The starting design was an antibody Fv modelled against an M67 family peptidase from Chloroflexota, with its heavy-chain loops gathered around a target helix and its light chain near that helix's end.

Target sequence: MNIRSSRKLTISSKQIEEMRRHVEDCYPEEGCGILGGFNDRVEWVIPVTNMLHSATRFRMDPQEQVDAFFKIEEAGGKLIGIYHSHPSGPEIPSDSDVRASALPEAIHIIWNPLDEDWKFQAYWIDPAMGFVPVEISVHGP

Starting design: VH: EVQLQQSGAELVKPGASVKLSCTASGFNFATSVMHWVKQRPEQGLEWIGRILPLFDKIKYDPKFQGKATITADTSSNAAYLQLSSLTSEDTAVYFCARMDNGFAYWGQGTLVTVSS VL: DIVLTQSPASLAVSLGQRATISCRASESLLSDGTNLLHWYQQKPGQPPKLLIYRASDLSSGIPTRFSGSGSRTDFTLTINPVEADDVATYYCQQSKDQVRAFGGGTKLEIK

Predicted structure:
Amino acid sequence: MNIRSSRKLTISSKQIEEMRRHVEDCYPEEGCGILGGFNDRVEWVIPVTNMLHSATRFRMDPQEQVDAFFKIEEAGGKLIGIYHSHPSGPEIPSDSDVRASALPEAIHIIWNPLDEDWKFQAYWIDPAMGFVPVEISVHGP
Amino acid sequence: EVQLQQSGAELVKPGASVKLSCTASGFNFATSVMHWVKQRPEQGLEWIGRILPLFDKIKYDPKFQGKATITADTSSNAAYLQLSSLTSEDTAVYFCARMDNGFAYWGQGTLVTVSS
Amino acid sequence: DIVLTQSPASLAVSLGQRATISCRASESLLSDGTNLLHWYQQKPGQPPKLLIYRASDLSSGIPTRFSGSGSRTDFTLTINPVEADDVATYYCQQSKDQVRAFGGGTKLEIK
Repeated sequence: MNIRSSRKLTISSKQIEEMRRHVEDCYPEEGCGILGGFNDRVEWVIPVTNMLHSATRFRMDPQEQVDAFFKIEEAGGKLIGIYHSHPSGPEIPSDSDVRASALPEAIHIIWNPLDEDWKFQAYWIDPAMGFVPVEISVHGP
Repeated sequence: EVQLQQSGAELVKPGASVKLSCTASGFNFATSVMHWVKQRPEQGLEWIGRILPLFDKIKYDPKFQGKATITADTSSNAAYLQLSSLTSEDTAVYFCARMDNGFAYWGQGTLVTVSS
Repeated sequence: DIVLTQSPASLAVSLGQRATISCRASESLLSDGTNLLHWYQQKPGQPPKLLIYRASDLSSGIPTRFSGSGSRTDFTLTINPVEADDVATYYCQQSKDQVRAFGGGTKLEIK
């Protein structure tokens, strides 16, 4: 049985909108942030500064990353994943995203603008096997 | 299945140092905060400190500054507690623990006995 | 740093009766609508066992006769009815401050 093909991320409409608003506000730069929660269920969306201030690359501010990890742990949660935007595409993780991942089981959400809308897709990234799509289950308001 | 397996009991002399280990399995060690807690015989629980292994970020209770050194090794999934300049006040059981809605996971504890 | 004061230090209760244990914090433990206070049971020779998290949420596998209440600075652990298996020491613990703290403990005995 392939556990990776059955992986599902649970997230609320409100949390989706929190990410969307943030990446839209960062446009044309890449926006990024951290997702915390339980058992692939998102409970917290924590925006983080892209220290590169770039439209084509991102690097989370190291101190904000550390602060987010501790904030999640203090609230009783775990790291679920990260999100970032690709203002000009592609809709999939880049080679550098795959190679730079220190969190091979973390979920990655990629946001793209499309015809004045924003859409997102979720993956988990295995440095040896590449990206694997993750199903999104939206709950509640 | 989350498991925290601690090293065995220690009998040590005053003035020596000791290094205790806590080996983790069943979760991502590098991104999880590991905590250390002291309990002297028939006494309460005292929080010593914590480490986030990925960034080697450590916080101590001020009263353990200089007494305790917390480290982690992400290649072996182990956190360590070193106690220096041991005195009879260091005789205690030492626990490692992990938060997941409170401290839901604890190691079995390591007894350190300091005697002359 | 946050100080937790538990009362009483020891408590003797008859089987079938209610036990009430108090924990008072030196400052509010409320963070983003959540009280970051937790309760543990510890029996001799064992590590602590999580009973209640975030003031009132029951940990998995814990009987419903354990309950937690309170907010901000004043918290209560209630055991009702008390059973023989509840002989133990009970601790509160806060996770709001980066420097964690435990209460001094309350030893529960059966009359």

With each chain numbered sequentially, heavy-chain Val33, Leu52, Phe55 and Lys57 covered a hydrophobic patch formed by target Val66, Phe69 and Phe70. Target Glu73 paired with heavy-chain His35 and light-chain Arg100, and target Glu74 with heavy-chain Arg50. All structures and binding outcomes described here were computed rather than measured.

Once heavy-chain p.Met99Phe + p.Asp100Ser was introduced, the predicted interaction was severely undermined. In CDR-H3, Met99 had rested against target Glu73, while Asp100 grazed target Phe38, Gly76 and Lys78. The variant could not be placed reliably, so its contacts offered no explanation, and the starting design remained the reference.

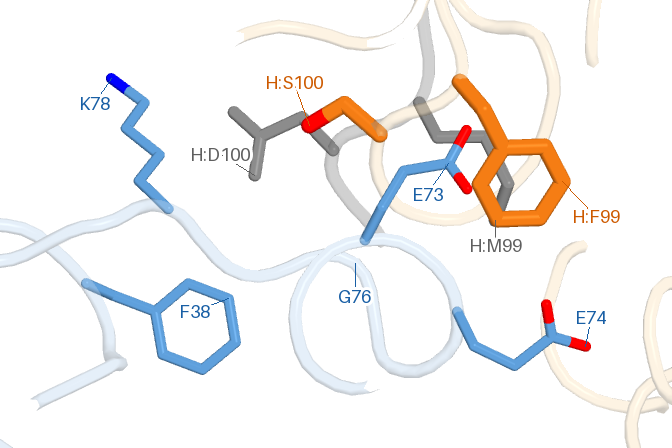
Heavy-chain p.Met99Phe + p.Asp100Ser, with old side chains in gray, new ones in orange, and target residues including Phe38, Glu73 and Gly76 in blue. In every panel, a dashed line is a polar contact in that particular model; the description keeps to bonds found in a majority of the models.

Next to the reference, the heavy-chain p.Asn28Val + p.Leu54Gly variant was predicted to bind worse. Asn28 in CDR-H1 had only brushed target Leu103, whereas Leu54 in CDR-H2 lay against target Phe69. Glycine may have cost that packing and loosened the loop, although the new pose was uncertain.

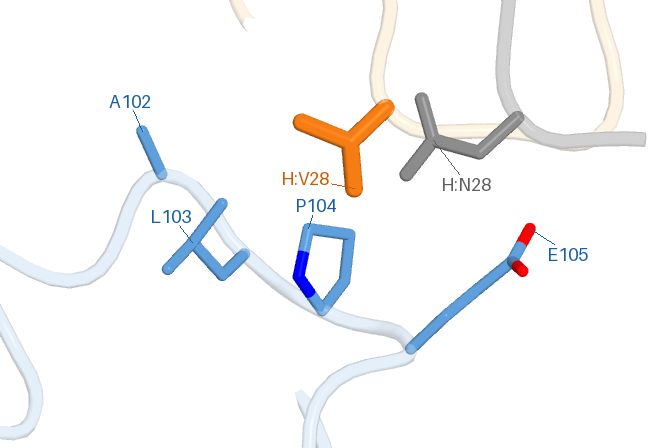
Heavy-chain p.Asn28Val near target Leu103 and Pro104.

Heavy-chain p.Arg50Met + light-chain p.Arg54Trp pushed predicted binding sharply upward, and this variant became the reference. In CDR-H2, Met50 gave up arginine's salt bridge to target Glu74 but kept its contact with target Phe70, which heavy-chain Lys59 now also met. In CDR-L2, Trp54 turned a glancing approach to target Phe38 and Ala75 into close packing and hydrogen-bonded to the Ala75 backbone. Light-chain Ser31 also gained a hydrogen bond to target Lys71. Both substitutions put nonpolar surface beside aromatic rings, a plausible benefit, but their shares could not be separated.

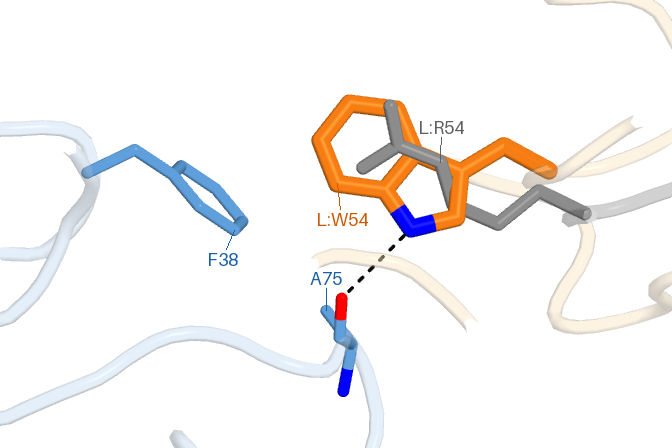
Light-chain p.Arg54Trp beside target Phe38 and Ala75.

For heavy-chain p.Lys57His + p.Asp100Glu + light-chain p.Trp54Arg, computed affinity was much lower than the reference's. Heavy-chain His57 still covered target Val66 and Phe70, and Glu100 stayed peripheral. Light-chain Arg54 retained target Phe38 but lost the packing and hydrogen bond at Ala75. Heavy-chain Met99 also left target Gly76, suggesting that several small losses added up.

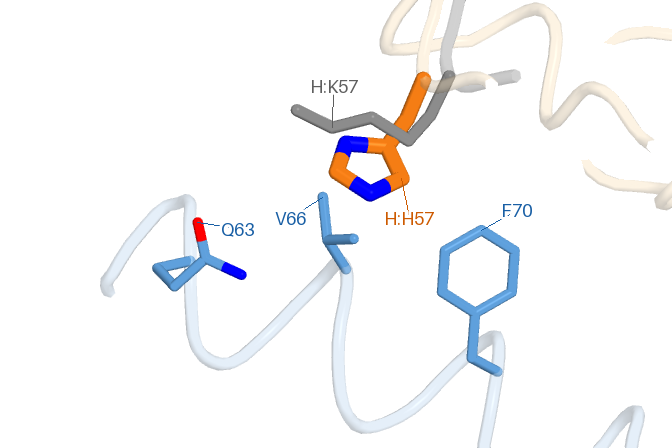
Heavy-chain p.Lys57His with target Gln63, Val66 and Phe70.

Once heavy-chain p.Asn28Ala + p.Phe103Asn + light-chain p.Trp54Arg was made, the predicted interaction was roughly preserved, and the reference was kept. Heavy-chain position 28 still skimmed target Pro104, and position 103 in CDR-H3 made no lasting target contact with either side chain. This time light-chain Arg54 lay against both target Phe38 and Ala75 and formed a salt bridge with target Glu43, perhaps compensating for tryptophan's lost hydrogen bond. Tryptophan thus appeared dispensable in this setting.

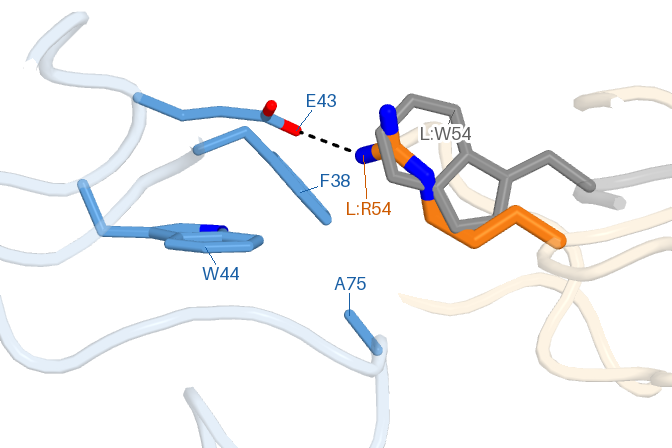
Light-chain p.Trp54Arg among target Phe38, Glu43 and Ala75.

Compared with the reference, the heavy-chain p.Met99Phe + p.Ala104Gly variant was expected to bind far worse. Met99 had contacted target Glu73 and Gly76, while Ala104 had no consistent target partner. No dependable pose emerged. A bulkier ring combined with a more flexible backbone may have disturbed CDR-H3.

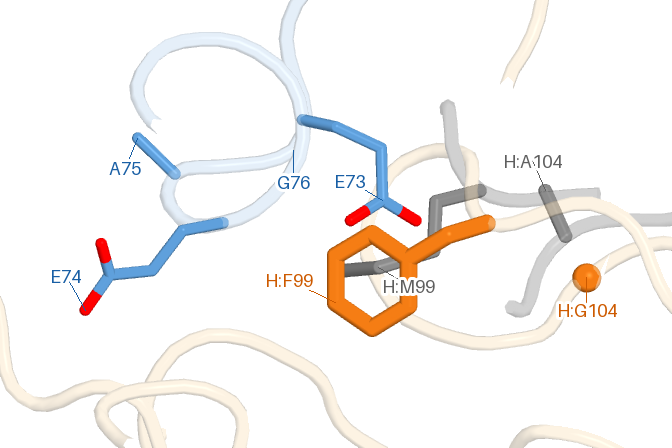
Heavy-chain p.Met99Phe + p.Ala104Gly with target Glu73 through Gly76.

Heavy-chain p.Met99Phe + p.Asp100Ser, repeated on the current reference, drove predicted binding steeply downward. The pair replaced the methionine against target Glu73 and Gly76 and an aspartate at the fringe of target Phe38. Placement was again unresolved, and neither substitution could be blamed alone.

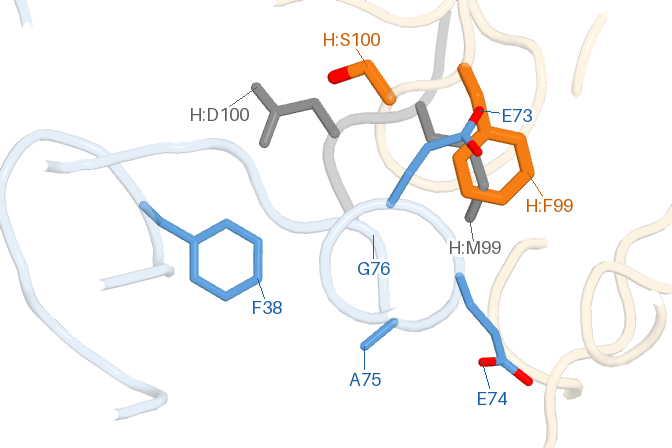
Heavy-chain p.Met99Phe + p.Asp100Ser near target Phe38, Glu73 and Gly76.

With heavy-chain p.Asn101Gly + light-chain p.Ser31His + p.Trp54Glu, modelled affinity was far below the reference's. Heavy-chain Gly101 kept the main-chain hydrogen bond to target Gly76, which needs no side chain, but lost asparagine's contact with target Phe38. Light-chain His31 no longer hydrogen-bonded to target Lys71, and light-chain Glu54 scarcely reached target Phe38 and Ala75. A carboxylate probably suited that nonpolar patch poorly, especially near target Glu43. A new salt bridge from heavy-chain Asp100 to target Lys78 did not compensate.

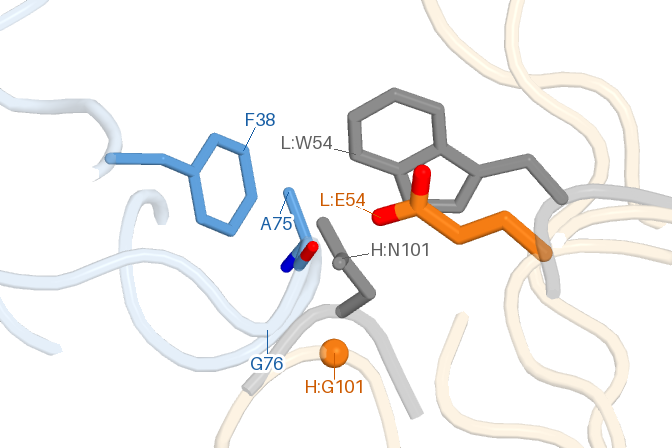
Heavy-chain p.Asn101Gly + light-chain p.Trp54Glu with target Phe38, Ala75 and Gly76.

Once heavy-chain p.Asp100Met + light-chain p.Ser95Asn was in place, the computed interaction was greatly weakened. Asp100 had been marginal to the interface, but Ser95 in CDR-L3 had hydrogen-bonded to the backbone of target Glu74. The longer asparagine may not have fitted there, though no trustworthy structure was available to show it.

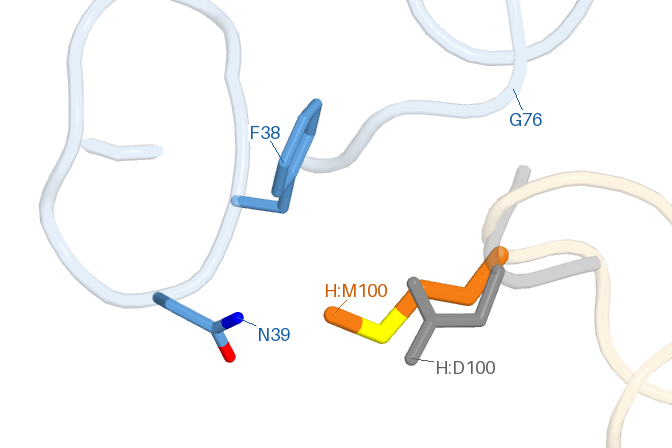
Heavy-chain p.Asp100Met near target Phe38, Asn39 and Gly76.

Next to the reference, the heavy-chain p.Met99Phe + p.Phe103Gln + light-chain p.Trp54Arg variant was predicted to bind better, and it became the new reference. Heavy-chain Phe99 spread across the helix end, adding target Ala75 to Glu73 and Gly76. Light-chain Arg54 kept target Phe38 and Ala75 and bridged to Glu43. Heavy-chain Leu52 and Phe55 reached target Val66 and Pro62, respectively, and heavy-chain Asn101 bonded to the backbone of target Asn39.

Phe99 had previously appeared only in poorly ranked variants, all retaining heavy-chain Phe103. Gln103 had no steady target contact, so removing the ring there may have made room for one at position 99, although no variant isolated that effect.

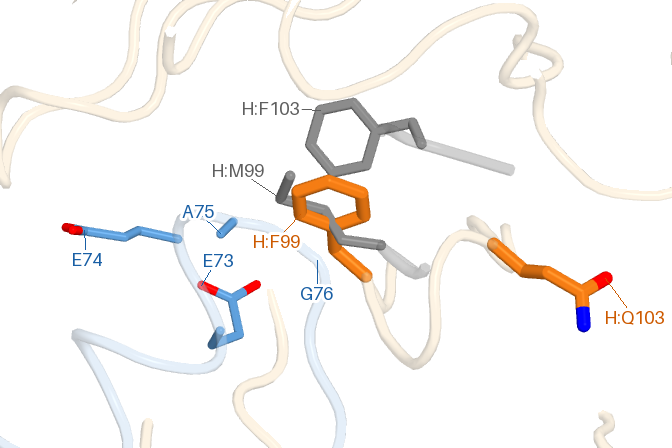
Heavy-chain p.Met99Phe + p.Phe103Gln with target Glu73 through Gly76.

Heavy-chain p.Asn101Leu + light-chain p.Asp32Val sent expected binding far downward. Asn101 had hydrogen-bonded to target Asn39 and, through its backbone, to target Gly76 and Gly77. Asp32 in CDR-L1 had formed a salt bridge with target Lys71. The new pose was unreliable, but aliphatic side chains can replace neither an amide's hydrogen bonds nor a charge, a likely reason for the decline.

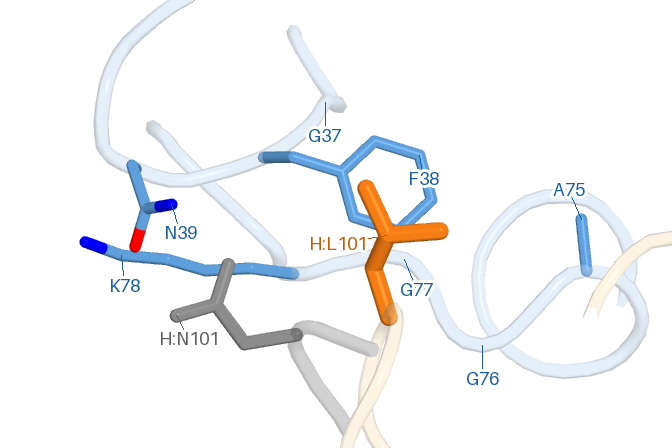
Heavy-chain p.Asn101Leu, overlaid on the reference pose, with target Asn39, Gly76 and Lys78.

For heavy-chain p.Asn28Glu + p.Leu52Pro + light-chain p.Arg100Tyr, predicted affinity was lower than the reference's. Heavy-chain Glu28 stayed on target Pro104 but brought a negative charge close to target Glu105. Heavy-chain Pro52 kept target Phe70 while losing Val66 and Phe69. Light-chain Tyr100 exchanged the salt bridge with target Glu73 for faint contact. Repulsion, thinner packing and the lost charge pair could each have contributed.

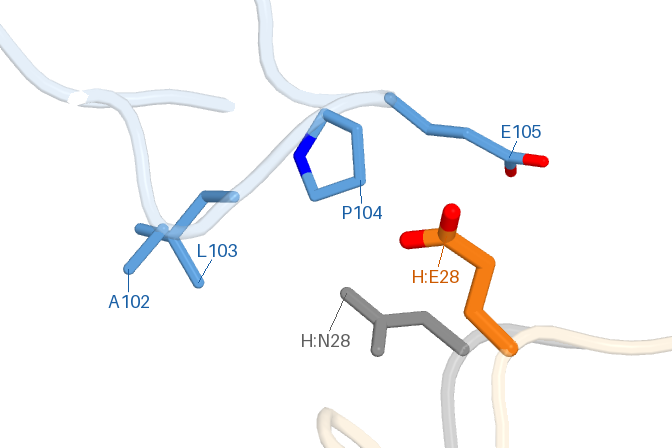
Heavy-chain p.Asn28Glu beside target Pro104 and Glu105.

Once light-chain p.Arg54Tyr + p.Ser95Arg was made, the modelled interaction was badly undermined. Tyrosine could not reproduce the salt bridge to target Glu43, and arginine was probably too large for the place where serine had met the backbone of target Glu74. Without a settled pose, both explanations remained inferences.

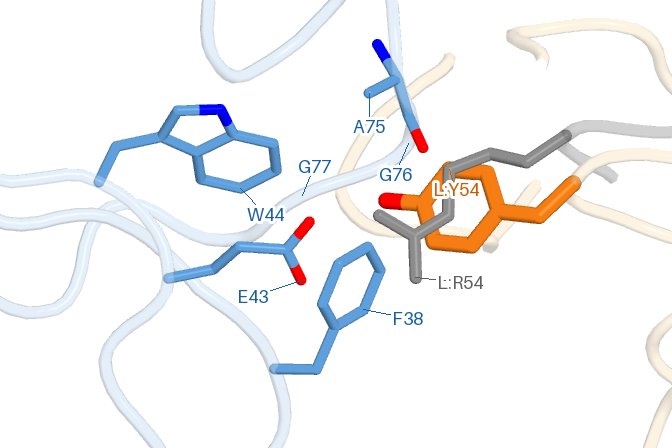
Light-chain p.Arg54Tyr, superimposed on the reference pose, with target Phe38, Glu43 and Ala75.

Relative to the reference, the heavy-chain p.Phe55Gln + p.Gly102Leu variant was computed to bind much worse. Phe55 had spanned target Pro62, Gln65, Val66 and Phe69; glutamine gained a hydrogen bond to Gln65 but abandoned Pro62 and Phe69. Heavy-chain Leu102 kept the backbone bond to target Gly76 and reached target Phe38, yet heavy-chain Phe99 lost its packing on the helix end. The new contacts apparently could not replace those of the aromatic rings.

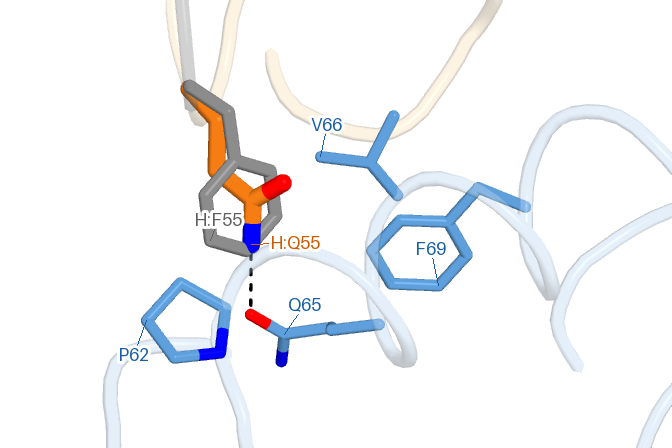
Heavy-chain p.Phe55Gln with target Pro62, Gln65, Val66 and Phe69.

Heavy-chain p.Leu54Ile + p.Phe55Ser + light-chain p.Leu36Trp pushed predicted binding strongly downward. Heavy-chain Leu54 had only grazed target Phe69, so the likelier causes were removal of the broad Phe55 ring and crowding where light-chain Leu36 had fitted against target Glu74 and Ala75. The complex was too uncertain to distinguish these.

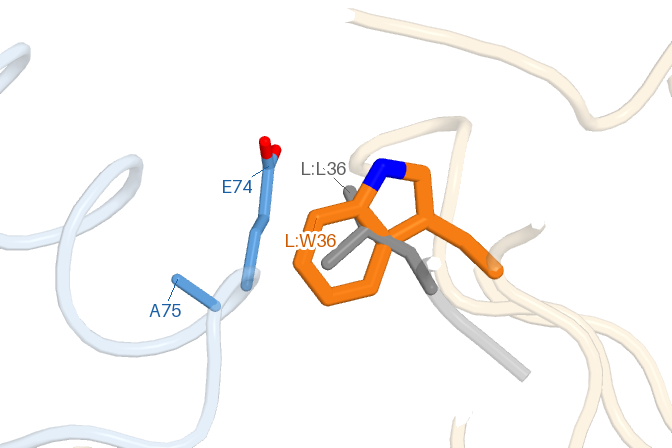
Light-chain p.Leu36Trp beside target Glu74 and Ala75.

With heavy-chain p.Thr31Asn + p.Phe99Leu, expected affinity fell far below the reference's. Thr31 had leaned on target Leu103, and Phe99 on target Glu73, Ala75 and Gly76. No clear binding mode was found, but losing threonine's methyl group and phenylalanine's flat face may have loosened both sites.

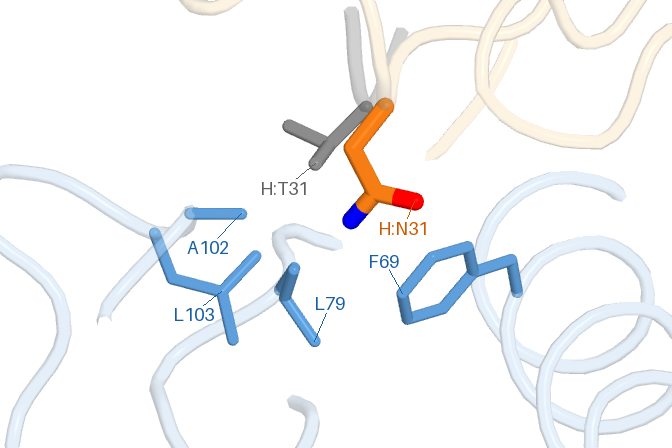
Heavy-chain p.Thr31Asn, laid onto the reference pose, near target Phe69, Leu79 and Leu103.

Once heavy-chain p.Lys57Met + p.Phe99His + p.Asn101Ile was introduced, the predicted interaction was greatly impaired. Lys57 had lain along target Val66 and Phe70. Histidine offered the helix end a smaller, more polar ring, and isoleucine lacked an amide for target Asn39. Either could have mattered, though the variant's own contacts could not be assigned.

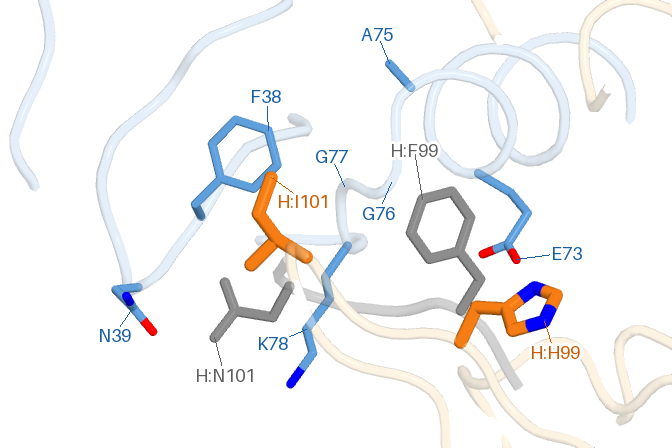
Heavy-chain p.Phe99His + p.Asn101Ile with target Asn39, Glu73 and Gly76.

The best design overall was the reference carrying heavy-chain p.Arg50Met + p.Met99Phe + p.Phe103Gln, with light-chain Arg54 restored. Its interface was confidently modelled, and it was predicted to bind far better than the starting design.

Final design: VH: EVQLQQSGAELVKPGASVKLSCTASGFNFATSVMHWVKQRPEQGLEWIGMILPLFDKIKYDPKFQGKATITADTSSNAAYLQLSSLTSEDTAVYFCARFDNGQAYWGQGTLVTVSS VL: DIVLTQSPASLAVSLGQRATISCRASESLLSDGTNLLHWYQQKPGQPPKLLIYRASDLSSGIPTRFSGSGSRTDFTLTINPVEADDVATYYCQQSKDQVRAFGGGTKLEIK

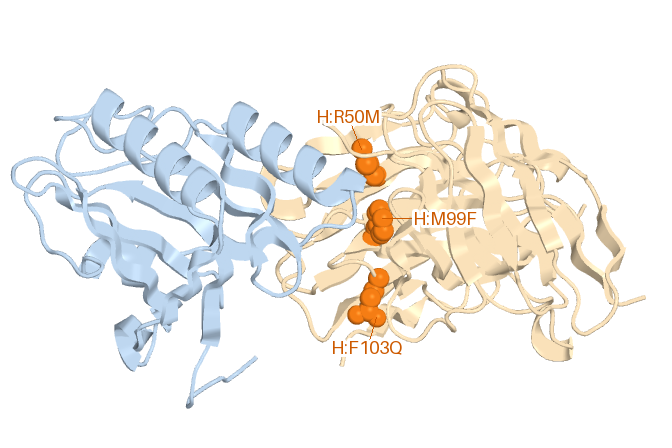
The final complex, with the target in pale blue, the binder in pale orange and side chains that differ from the start as orange spheres.

Because substitutions came in groups, the preferences at single positions were inferred. Over target Val66, Phe69 and Phe70, the predictions favored nonpolar cover from heavy-chain Met50, Leu52 and an aromatic Phe55. At the helix end they favored heavy-chain Phe99 when accompanied by Gln103, with heavy-chain Asn101 and Gly102 hydrogen-bonding to the target loops around Asn39 and Gly76. They also favored complementary charges, with light-chain Asp32, Arg54 and Arg100 facing target Lys71, Glu43 and Glu73, respectively. The changes to avoid, judging by the poorer predictions, were polar replacements for heavy-chain Phe55, loss of the amide at heavy-chain 101, extra bulk at heavy-chain 102 or light-chain 36 and 95, and acidic side chains near target Glu43 or Glu105.